# Reading a Helical Binder Against a Bacterial MIP18-like Domain

## The target site

The target was a bacterial MIP18 family-like domain-containing protein. Relatives of this domain are known for roles in iron–sulfur cluster assembly.

Target sequence: MEEKLMRALHEVLDPEYPVNVVDLGLVRGVAYDKGKARVRLTFTSLGCPCTEIIKEDIRNRLLQVEGVQEVEIEEVFEPWSAEDISPKGRLILLQLGVT

The site combined helix residues (Glu11, Cys50, Ile53, Asp57, Ile92, Gln95 and Leu96) with loop residues (Leu13 to Pro18, Gly47 to Pro49, Gly97 and Val98). It offered greasy surface, several prolines and a few acidic side chains. All structures here were computed, and each mutant was judged from its modelled complex, not from a measurement.

## The starting binder

Starting binder sequence: GIEMIIAALRRLKRRAEVIAESEDEEVQHYARHLDRALSYFIEFARENEDEEDDEEFRRQRAEELEKLRRYIRYLEMQAREAAEAAQ

Here is the predicted structure of the unmutated complex.
């Protein structure tokens, strides 16, 4: 189930980059128990309104996964840096001219 | 100020709507998502317009706008490449 949840999260895009939240390094963990999906998310501290967009999109996407009746999103205090971006995510950002 | 940023975001939203007409399903998907996100950013800026004198607030909105301009240009390029490949 957790692998299925991670695959679904690859379909959730960041609102400011054409990169999914997993490849941006925002997803720090996923768990499943008795119909409840839990997602551990980190965010930058830039005061961006992106947080609510991402949470809503994650909830809507994971509720479409068979066997998921409830989604809980936990914000975690884990530092995020550009080094958390996957190789695939970096390639896309390079195409944008972002280093 | 903030009023100019909101106008620029609205122009980007119209461009996203055009991109969403692409026959490429992935480009359509990205464009529709960006269109919805732009509505959110516009409303956020409008709801907080009275913070216009806050330099940090203005700087963050301008940085956000520049990111969204790059995203729009990227999708427009993807749409053109998809249309050319279909010929």
């Amino acid at each position: 189930m957790e692998e299925k949840l991670m695959r679904a999260l690859h379909e959730v895009l960041d609102p400011e980059y054409p990169v999914n939240v997993v490849d941006l390094g925002l997803v720090r963990g996923v768990a499943y128990d008795k119909g409840k999906a839990r997602v551990r998310l980190t965010f930058t501290s830039l005061g961006c309104p992106c947080t609510e967009i991402i949470k809503e999109d994650i909830r809507n996407r994971l509720l479409q996964v068979e066997g998921v009746q409830e989604v809980e999103i936990e914000e975690v205090f884990e530092p995020w840096s550009a080094e958390d971006i996957s190789p695939k995510g970096r390639l896309i950002l390079l195409q944008l001219g972002v280093t | 100020g903030i009023e100019m940023i909101i106008a620029a975001l609205r122009r980007l939203k119209r461009r996203a709507e055009v991109i969403a007409e692409s026959e490429d399903e992935e480009v359509q998907h990205y464009a529709r998502h960006l269109d919805r996100a732009l509505s959110y950013f516009i409303e956020f800026a409008r709801e907080n317009e009275d913070e216009e004198d806050d330099e940090e607030f203005r700087r963050q909105r301008a940085e956000e706008l520049e990111k969204l301009r790059r995203y729009i240009r990227y999708l427009e390029m993807q749409a053109r490449e998809a249309a050319e490949a279909a010929q």

This minibinder met the target through its helices 2 and 3. On helix 2, Tyr30, His33, Ala37, Tyr40, Phe41 and Phe44 lay against the target, while Arg36 formed a salt bridge with the target's Asp57. On helix 3, Lys67 paired with the target's Glu16, and Tyr71 and Tyr74 covered nearby loop residues. One feature looked awkward: the binder's Glu64 sat close to Glu16, and both are negatively charged.

## Near the target's Glu11 and Glu16

The first mutation was His29Arg, on helix 2. His29 had made only slight contact with the target's Glu11 and Leu13. The mutation was predicted to tighten the binder's grip, and the mutant became the current lead. Arg29 gained a hydrogen bond to the backbone of Glu11, and the binder's Tyr74 also reached the target's Gln95. The longer, charged side chain probably made the new bond possible.

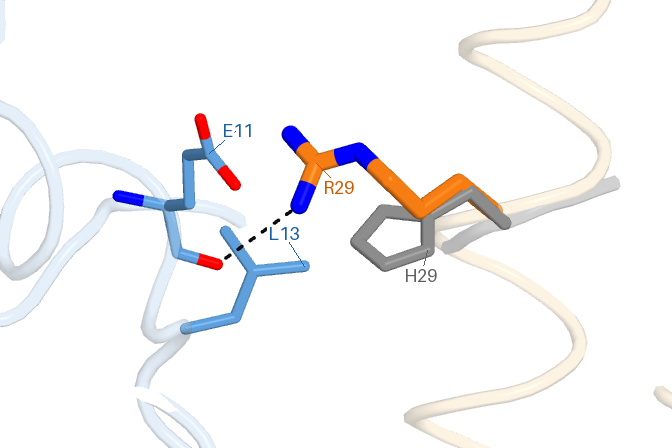
Close-up of His29Arg, with the old side chain gray, the new one orange and the target's Glu11 and Leu13 blue. In every panel, a dashed line is a polar contact in that particular model; only those that persist from model to model count as bonds in the text.

The next mutant paired Glu64Tyr with Tyr71Phe, both on helix 3. Glu64 faced the like charge of Glu16, while Tyr71 rested against the target's Glu16, Tyr17 and Pro18. The double mutant looked like a far worse binder than the current lead in the predictions, so the lead stayed. Neither new side chain could be placed reliably, so the contacts do not explain the result. Bulky Tyr64 may have fitted poorly, but the pair was not separated.

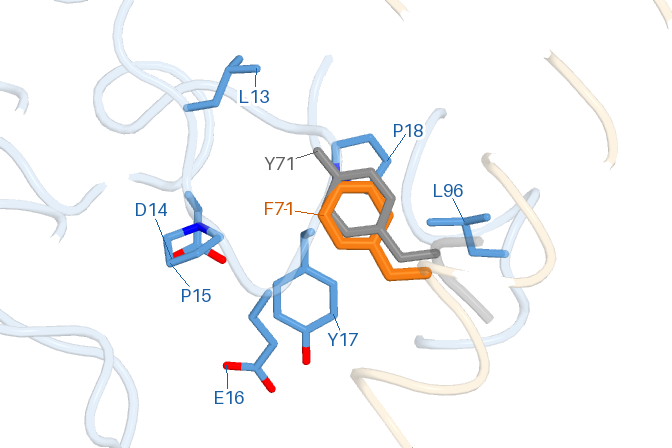
Close-up of Tyr71Phe near the target's Glu16, Tyr17 and Pro18.

## Helix 2 around Pro15 and Asp57

Three helix 2 mutations came together: Leu34Ser, Ala37Leu and Phe44Leu. Leu34 had grazed the target's Pro15, Ala37 had rested on the same proline, and Phe44 had covered Pro49. Computed against the current lead, the outcome was strongly negative for binding, and the mutant was dropped. The model gave no trustworthy placement for the new residues. Loss of the aromatic ring at 44 may have contributed, though the three effects cannot be divided.

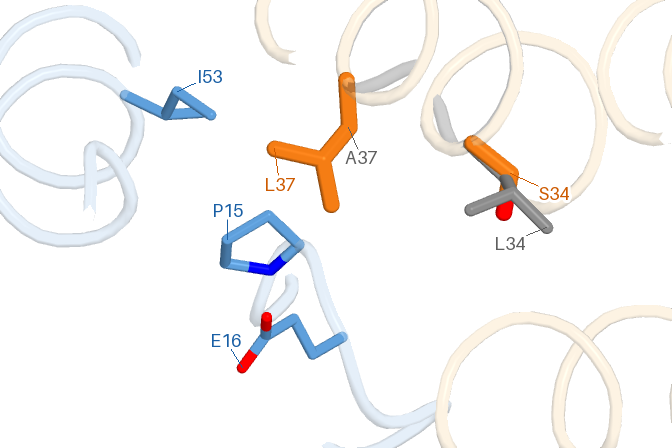
Close-up of Leu34Ser and Ala37Leu, laid onto the earlier design's pose, near the target's Pro15, Glu16 and Ile53.

His33Pro was tested alone. His33 had touched the target's Leu13 and formed a hydrogen bond with Asp57. Scoring placed the mutant far below the current lead in predicted binding, and the lead was kept. The interface was no longer modelled with confidence. Proline cannot make the usual backbone hydrogen bond within a helix, so it probably disturbed helix 2 as well as removing the histidine's contacts.

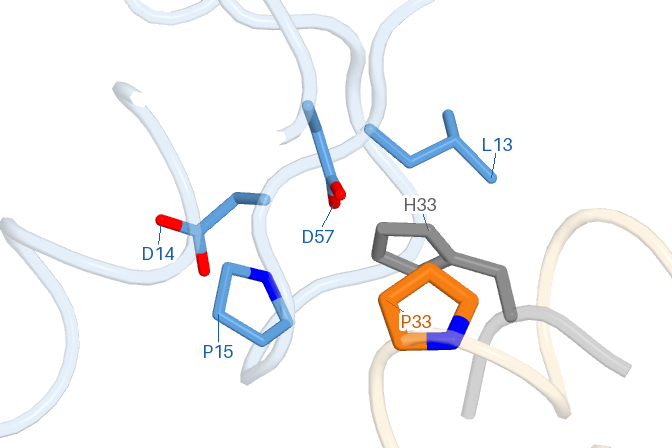
Close-up of His33Pro near the target's Leu13, Asp14, Pro15 and Asp57.

Arg36Lys and Phe41Leu were then combined. Arg36 held the salt bridge with the target's Asp57, and Phe41 touched Pro15, Glu16, Pro49 and Cys50. Against the current lead, this mutant was predicted to be much worse and was not carried forward. No firm contacts could be read for Lys36 or Leu41. Lysine kept the charge and leucine the greasiness, so the lost aromatic ring is one suspect, but the pair leaves this open.

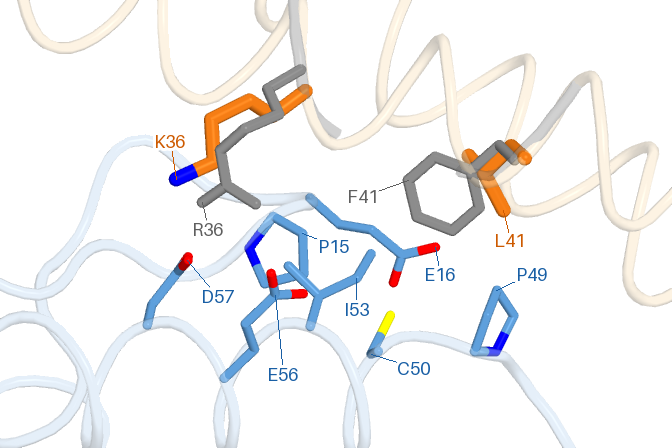
Close-up of Arg36Lys and Phe41Leu, laid onto the earlier design's pose, near the target's Pro15, Pro49, Cys50 and Asp57.

Another double mutant joined His33Lys on helix 2 to Lys67Trp on helix 3. His33 still contacted Leu13 and Asp57, while Lys67 lay along the target's Glu16 and Tyr17 and formed a salt bridge with Glu16. The predicted grip on the target was greatly loosened, and the lead did not change. Neither replacement settled into a dependable position. Tryptophan carries no charge to pair with Glu16, which may be part of the cost.

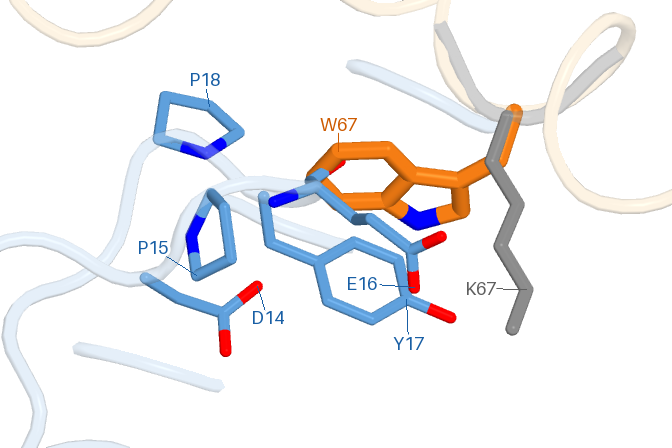
Close-up of Lys67Trp, laid onto the earlier design's pose, near the target's Glu16, Tyr17 and Pro18.

## Across Leu96, Pro49 and Leu13

Tyr74Ile changed a single helix 3 residue. Tyr74 had rested against the target's Pro18, Gln95 and Leu96. In the predictions the mutant looked like a far worse binder than the current lead, which remained in place. The position of Ile74 at the interface was too uncertain to interpret. Isoleucine is greasy but has no aromatic ring, so the ring itself probably mattered here.

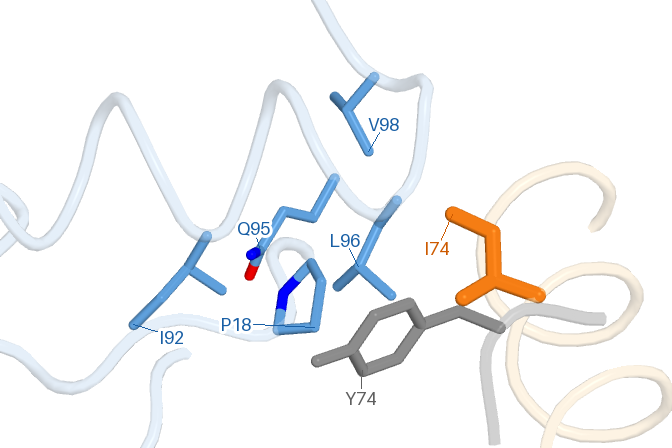
Close-up of Tyr74Ile near the target's Pro18, Ile92, Gln95 and Leu96.

Glu17Gln and Phe44Tyr came next. Glu17, on helix 1, had no lasting contact with the target, whereas Phe44 lay against Pro49. Computed against the current lead, the outcome was positive for binding, and the double mutant became the new lead. Gln17 still made no lasting contact. Tyr44 kept Pro49 and added a hydrogen bond to the backbone of the target's Gly47, and the binder's Tyr74 also met Ile92. The contacts point towards Tyr44, whose hydroxyl adds polarity to the ring, but a share for Gln17 cannot be excluded.

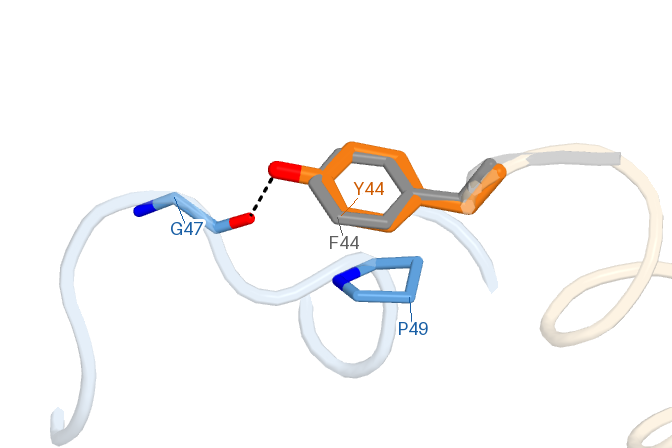
Close-up of Phe44Tyr near the target's Gly47 and Pro49.

Tyr30Gln was a single mutation on helix 2. Tyr30 had touched the target's Leu13 and Pro18. Scoring placed the mutant well below the current lead in predicted binding, so it was set aside. The modelled complex gave no reliable contacts for Gln30. A polar side chain without a ring was probably a poor match for that greasy pair.

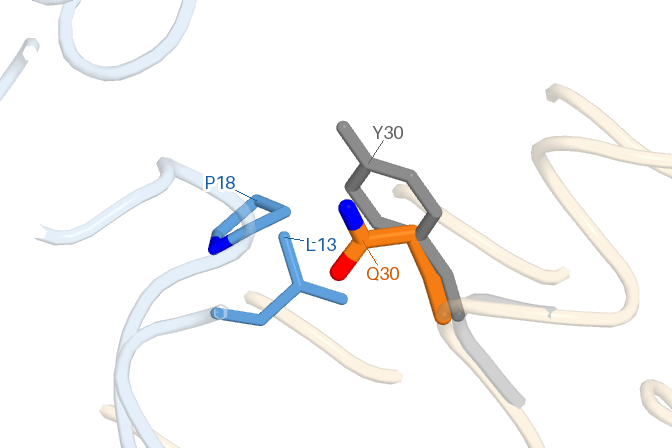
Close-up of Tyr30Gln, laid onto the earlier design's pose, near the target's Leu13 and Pro18.

The following mutant carried Ala37Val, Tyr40Ile and Tyr74Trp. Ala37 touched Pro15; Tyr40 touched Ile53 and formed a hydrogen bond with the target's Glu56; Tyr74 covered Pro18, Ile92, Gln95 and Leu96. Measured against the current lead, the triple mutant was predicted to be better, and it took over as lead. Val37 added contact with Ile53, Ile40 exchanged the Glu56 bond for contact with Pro49, and Trp74 kept its neighbors while gaining a hydrogen bond with Gln95. His33 lost its bond to the backbone of Leu13. More greasy contact may explain the gain, but no single mutation can claim it.

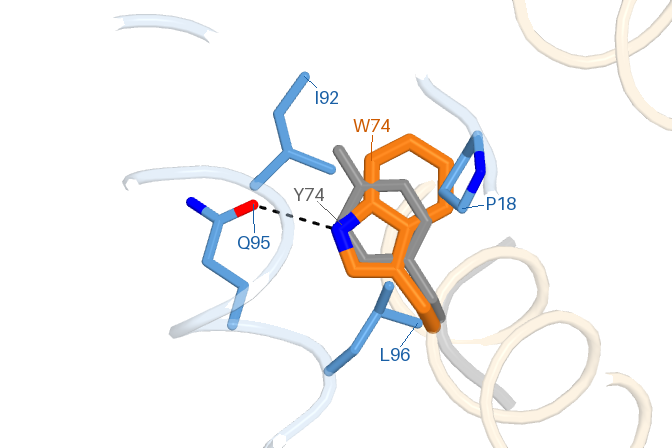
Close-up of Tyr74Trp near the target's Pro18, Ile92, Gln95 and Leu96.

## From Asp57 to Pro15 and Glu16

Tyr30Met, His33Tyr and Tyr44Met were introduced together. Tyr30 still covered Leu13 and Pro18, His33 still met Leu13 and Asp57, and Tyr44 now lay against the target's Cys48 and Pro49. The predicted grip was much looser than the current lead's, and the lead stood. None of the three new side chains had a position worth interpreting. The mutant lost aromatic rings at 30 and 44, a plausible but unseparated cause.

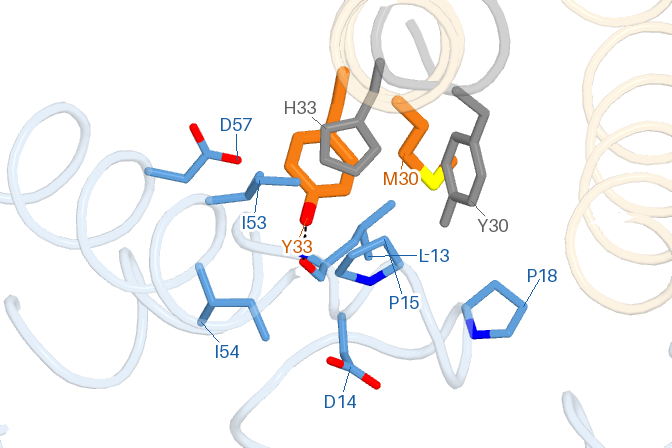
Close-up of Tyr30Met and His33Tyr near the target's Leu13, Pro18, Ile53 and Asp57.

Arg36Asn was paired with Glu64Lys. Arg36 held the salt bridge with Asp57, and Glu64 remained near the like-charged Glu16. The double mutant looked like a worse predicted binder than the current lead and was not adopted. Lys64 did form a salt bridge with Glu16, but Asn36 had no lasting contact, and Phe41 lost Pro15. Uncharged asparagine could not replace the Asp57 salt bridge, which may have outweighed the gain at 64.

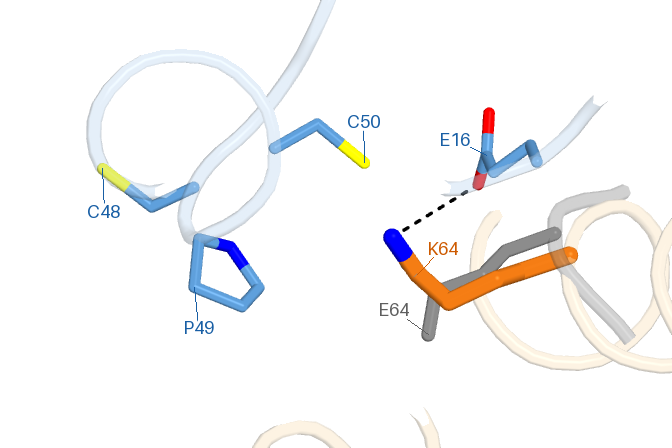
Close-up of Glu64Lys near the target's Glu16, Cys48, Pro49 and Cys50.

Leu34His changed one helix 2 residue that had no lasting contact in the current lead. The computed comparison was negative for binding, and the lead was retained. His34 only brushed the target's Pro15. Elsewhere, Phe41 lost Pro15, and Arg70 lost its hydrogen bond to the backbone of Gly97. The more polar histidine may have disturbed its surroundings, although the contacts do not show how.

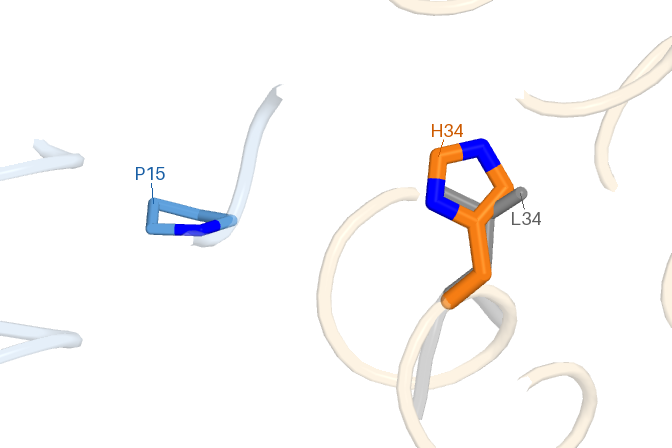
Close-up of Leu34His near the target's Pro15.

Ile40Val and Arg61Val formed the next mutant. Ile40 touched Pro49 and Ile53, and Arg61, on helix 3, had a marginal contact with Cys48. Scoring placed the mutant below the current lead in predicted binding, and it went no further. Val40 kept only Ile53, Val61 had no lasting contact, and Phe41 lost both Pro15 and Glu16. Valine is smaller than isoleucine, which probably explains the lost Pro49 contact, but Arg61Val may also have contributed.

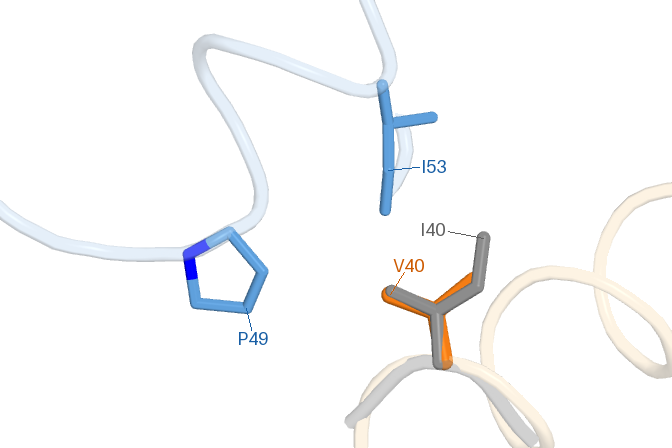
Close-up of Ile40Val near the target's Pro49 and Ile53.

Lys67Pro and Tyr71Arg altered helix 3. Lys67 supplied the salt bridge with Glu16 and touched Tyr17; Tyr71 covered Glu16, Tyr17 and Pro18. Relative to the current lead, the mutant was predicted to be much worse, and the lead carried on. The new residues could not be located with any assurance. Proline probably disturbed the helix while also removing a useful charge, though Tyr71Arg may have added to the damage.

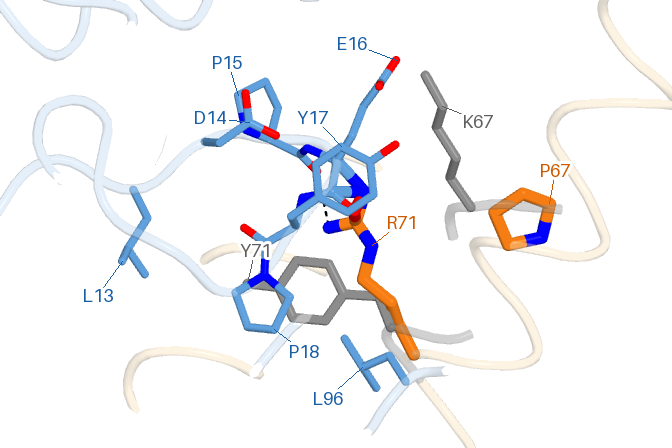
Close-up of Lys67Pro and Tyr71Arg near the target's Glu16, Tyr17 and Pro18.

## Gln95, Glu16 and Pro49

Met77Arg was a single helix 3 mutation at a residue with no lasting target contact. The predicted grip was kept about as it was, and the mutation was not carried forward. Arg77 made a hydrogen bond to the backbone of the target's Gln95. That bond apparently added little overall, and the contacts do not show why.

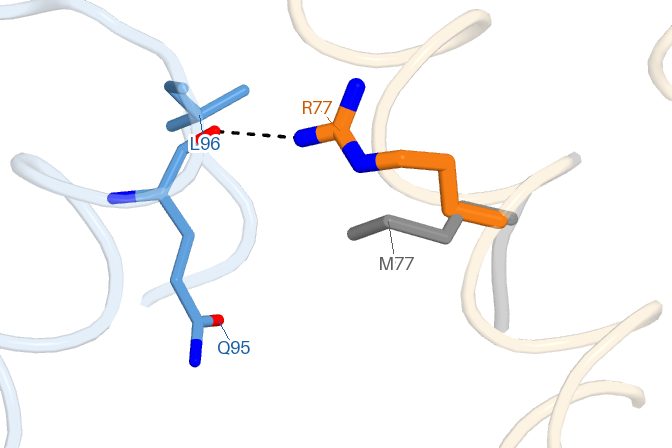
Close-up of Met77Arg near the target's Gln95 and Leu96.

Leu34Phe and Phe41Tyr were combined on helix 2. Leu34 had no lasting contact, while Phe41 covered Pro15, Glu16, Pro49 and Cys50. The mutant looked like a worse predicted binder than the current lead, which was kept. Phe34 made a fleeting contact with Pro15. Tyr41 gained a hydrogen bond with Glu16 and contact with Ile53 but lost Pro15 and Cys50, and Tyr44 lost Cys48. The added polarity may not have repaid the lost contacts, though Leu34Phe clouds the reading.

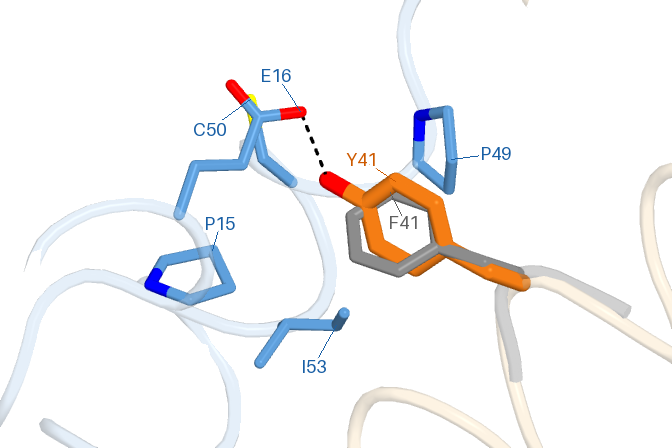
Close-up of Phe41Tyr near the target's Pro15, Glu16, Pro49, Cys50 and Ile53.

Glu64Ser was joined to Tyr71Phe on helix 3. Glu64 still faced the like charge of Glu16, and Tyr71 still covered Glu16, Tyr17 and Pro18. Computed against the current lead, the outcome was positive for binding, and this mutant became the lead. Ser64 formed a hydrogen bond with Glu16, and Phe71 kept all three of Tyr71's contacts. His33 gained a hydrogen bond to the backbone of Asp14, while Phe41 lost Pro15. Removing the charge clash probably helped, though Tyr71Phe may also have contributed.

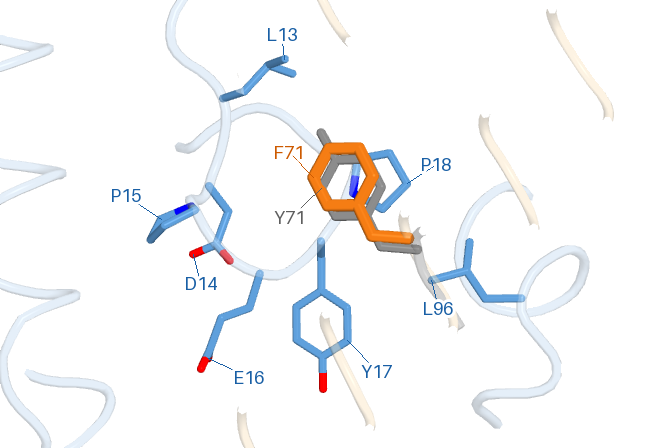
Close-up of Tyr71Phe near the target's Glu16, Tyr17 and Pro18.

Tyr44Phe and Trp74Thr were then made together. Tyr44 lay against Cys48 and Pro49, while Trp74 covered Pro18, Ile92, Gln95 and Leu96 and shared a hydrogen bond with Gln95. Scoring placed this mutant far below the current lead in predicted binding, and it was rejected. Phe44 kept both contacts, but Thr74 kept only Leu96, and Tyr30 lost Pro18. The small, ringless threonine is the likelier cause, though the pair was not split.

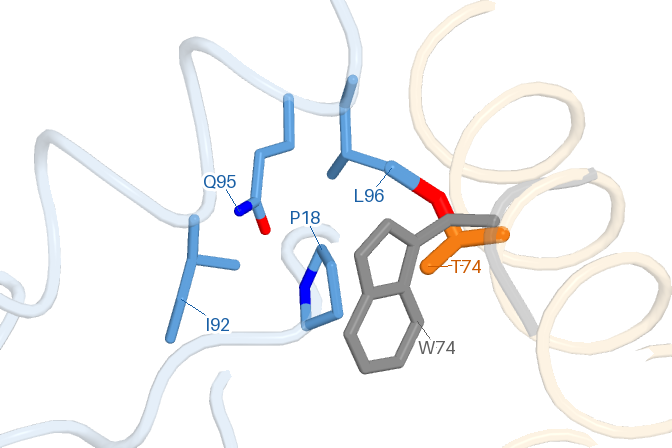
Close-up of Trp74Thr near the target's Pro18, Ile92, Gln95 and Leu96.

## The final lead

The last lead to stand was the Glu64Ser and Tyr71Phe mutant, which also carried His29Arg, Glu17Gln, Ala37Val, Tyr40Ile, Phe44Tyr and Tyr74Trp. It was predicted to bind far better than the starting binder, with a confidently modelled interface.

Final binder sequence: GIEMIIAALRRLKRRAQVIAESEDEEVQRYARHLDRVLSIFIEYARENEDEEDDEEFRRQRAESLEKLRRFIRWLEMQAREAAEAAQ

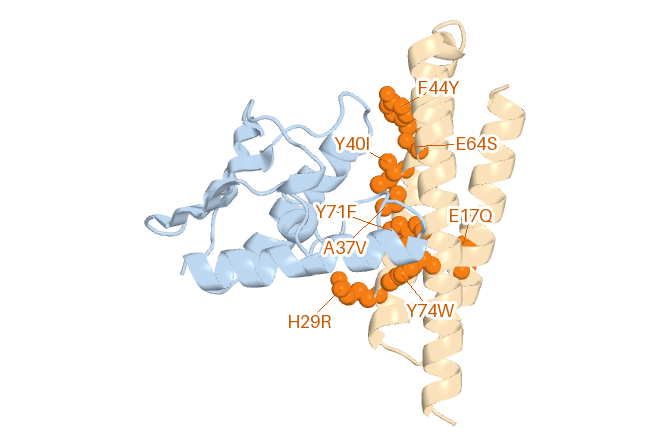
The whole final complex, with the target pale blue, the binder pale orange and the side chains that differ from the start shown as orange spheres.

## What this target wants from a binder

The predictions favor broad aromatic contact at both ends of the site. Position 74 wants a large aromatic residue over Pro18, Ile92, Gln95 and Leu96: isoleucine alone was much worse, and tryptophan appeared in a successful combination. Position 30 favors tyrosine against Leu13 and Pro18. Position 41 is best left as phenylalanine, and position 44 favors an aromatic residue near Pro49, though the evidence at both came from combined mutations. Phenylalanine or tyrosine at 71 could cover Glu16, Tyr17 and Pro18.

Between these, valine at 37 and isoleucine at 40 suit the greasy patch formed by Pro15, Pro49 and Ile53, again with credit shared.

Charge should complement the target's acids. Arg36 pairs with Asp57 and Lys67 with Glu16, and every mutant that replaced either was predicted to be worse, always alongside another mutation. Arginine at 29 gained from the backbone of Glu11 on its own. At 64, a small polar serine looks preferable to a glutamate facing Glu16; lysine there remains unresolved.

The predictions advise against proline within helix 2, and probably within helix 3. They also favor keeping His33 and Leu34, even though Leu34 hardly met the target. Finally, an extra hydrogen bond is no guarantee of a gain: Arg77 made one and left the prediction about level.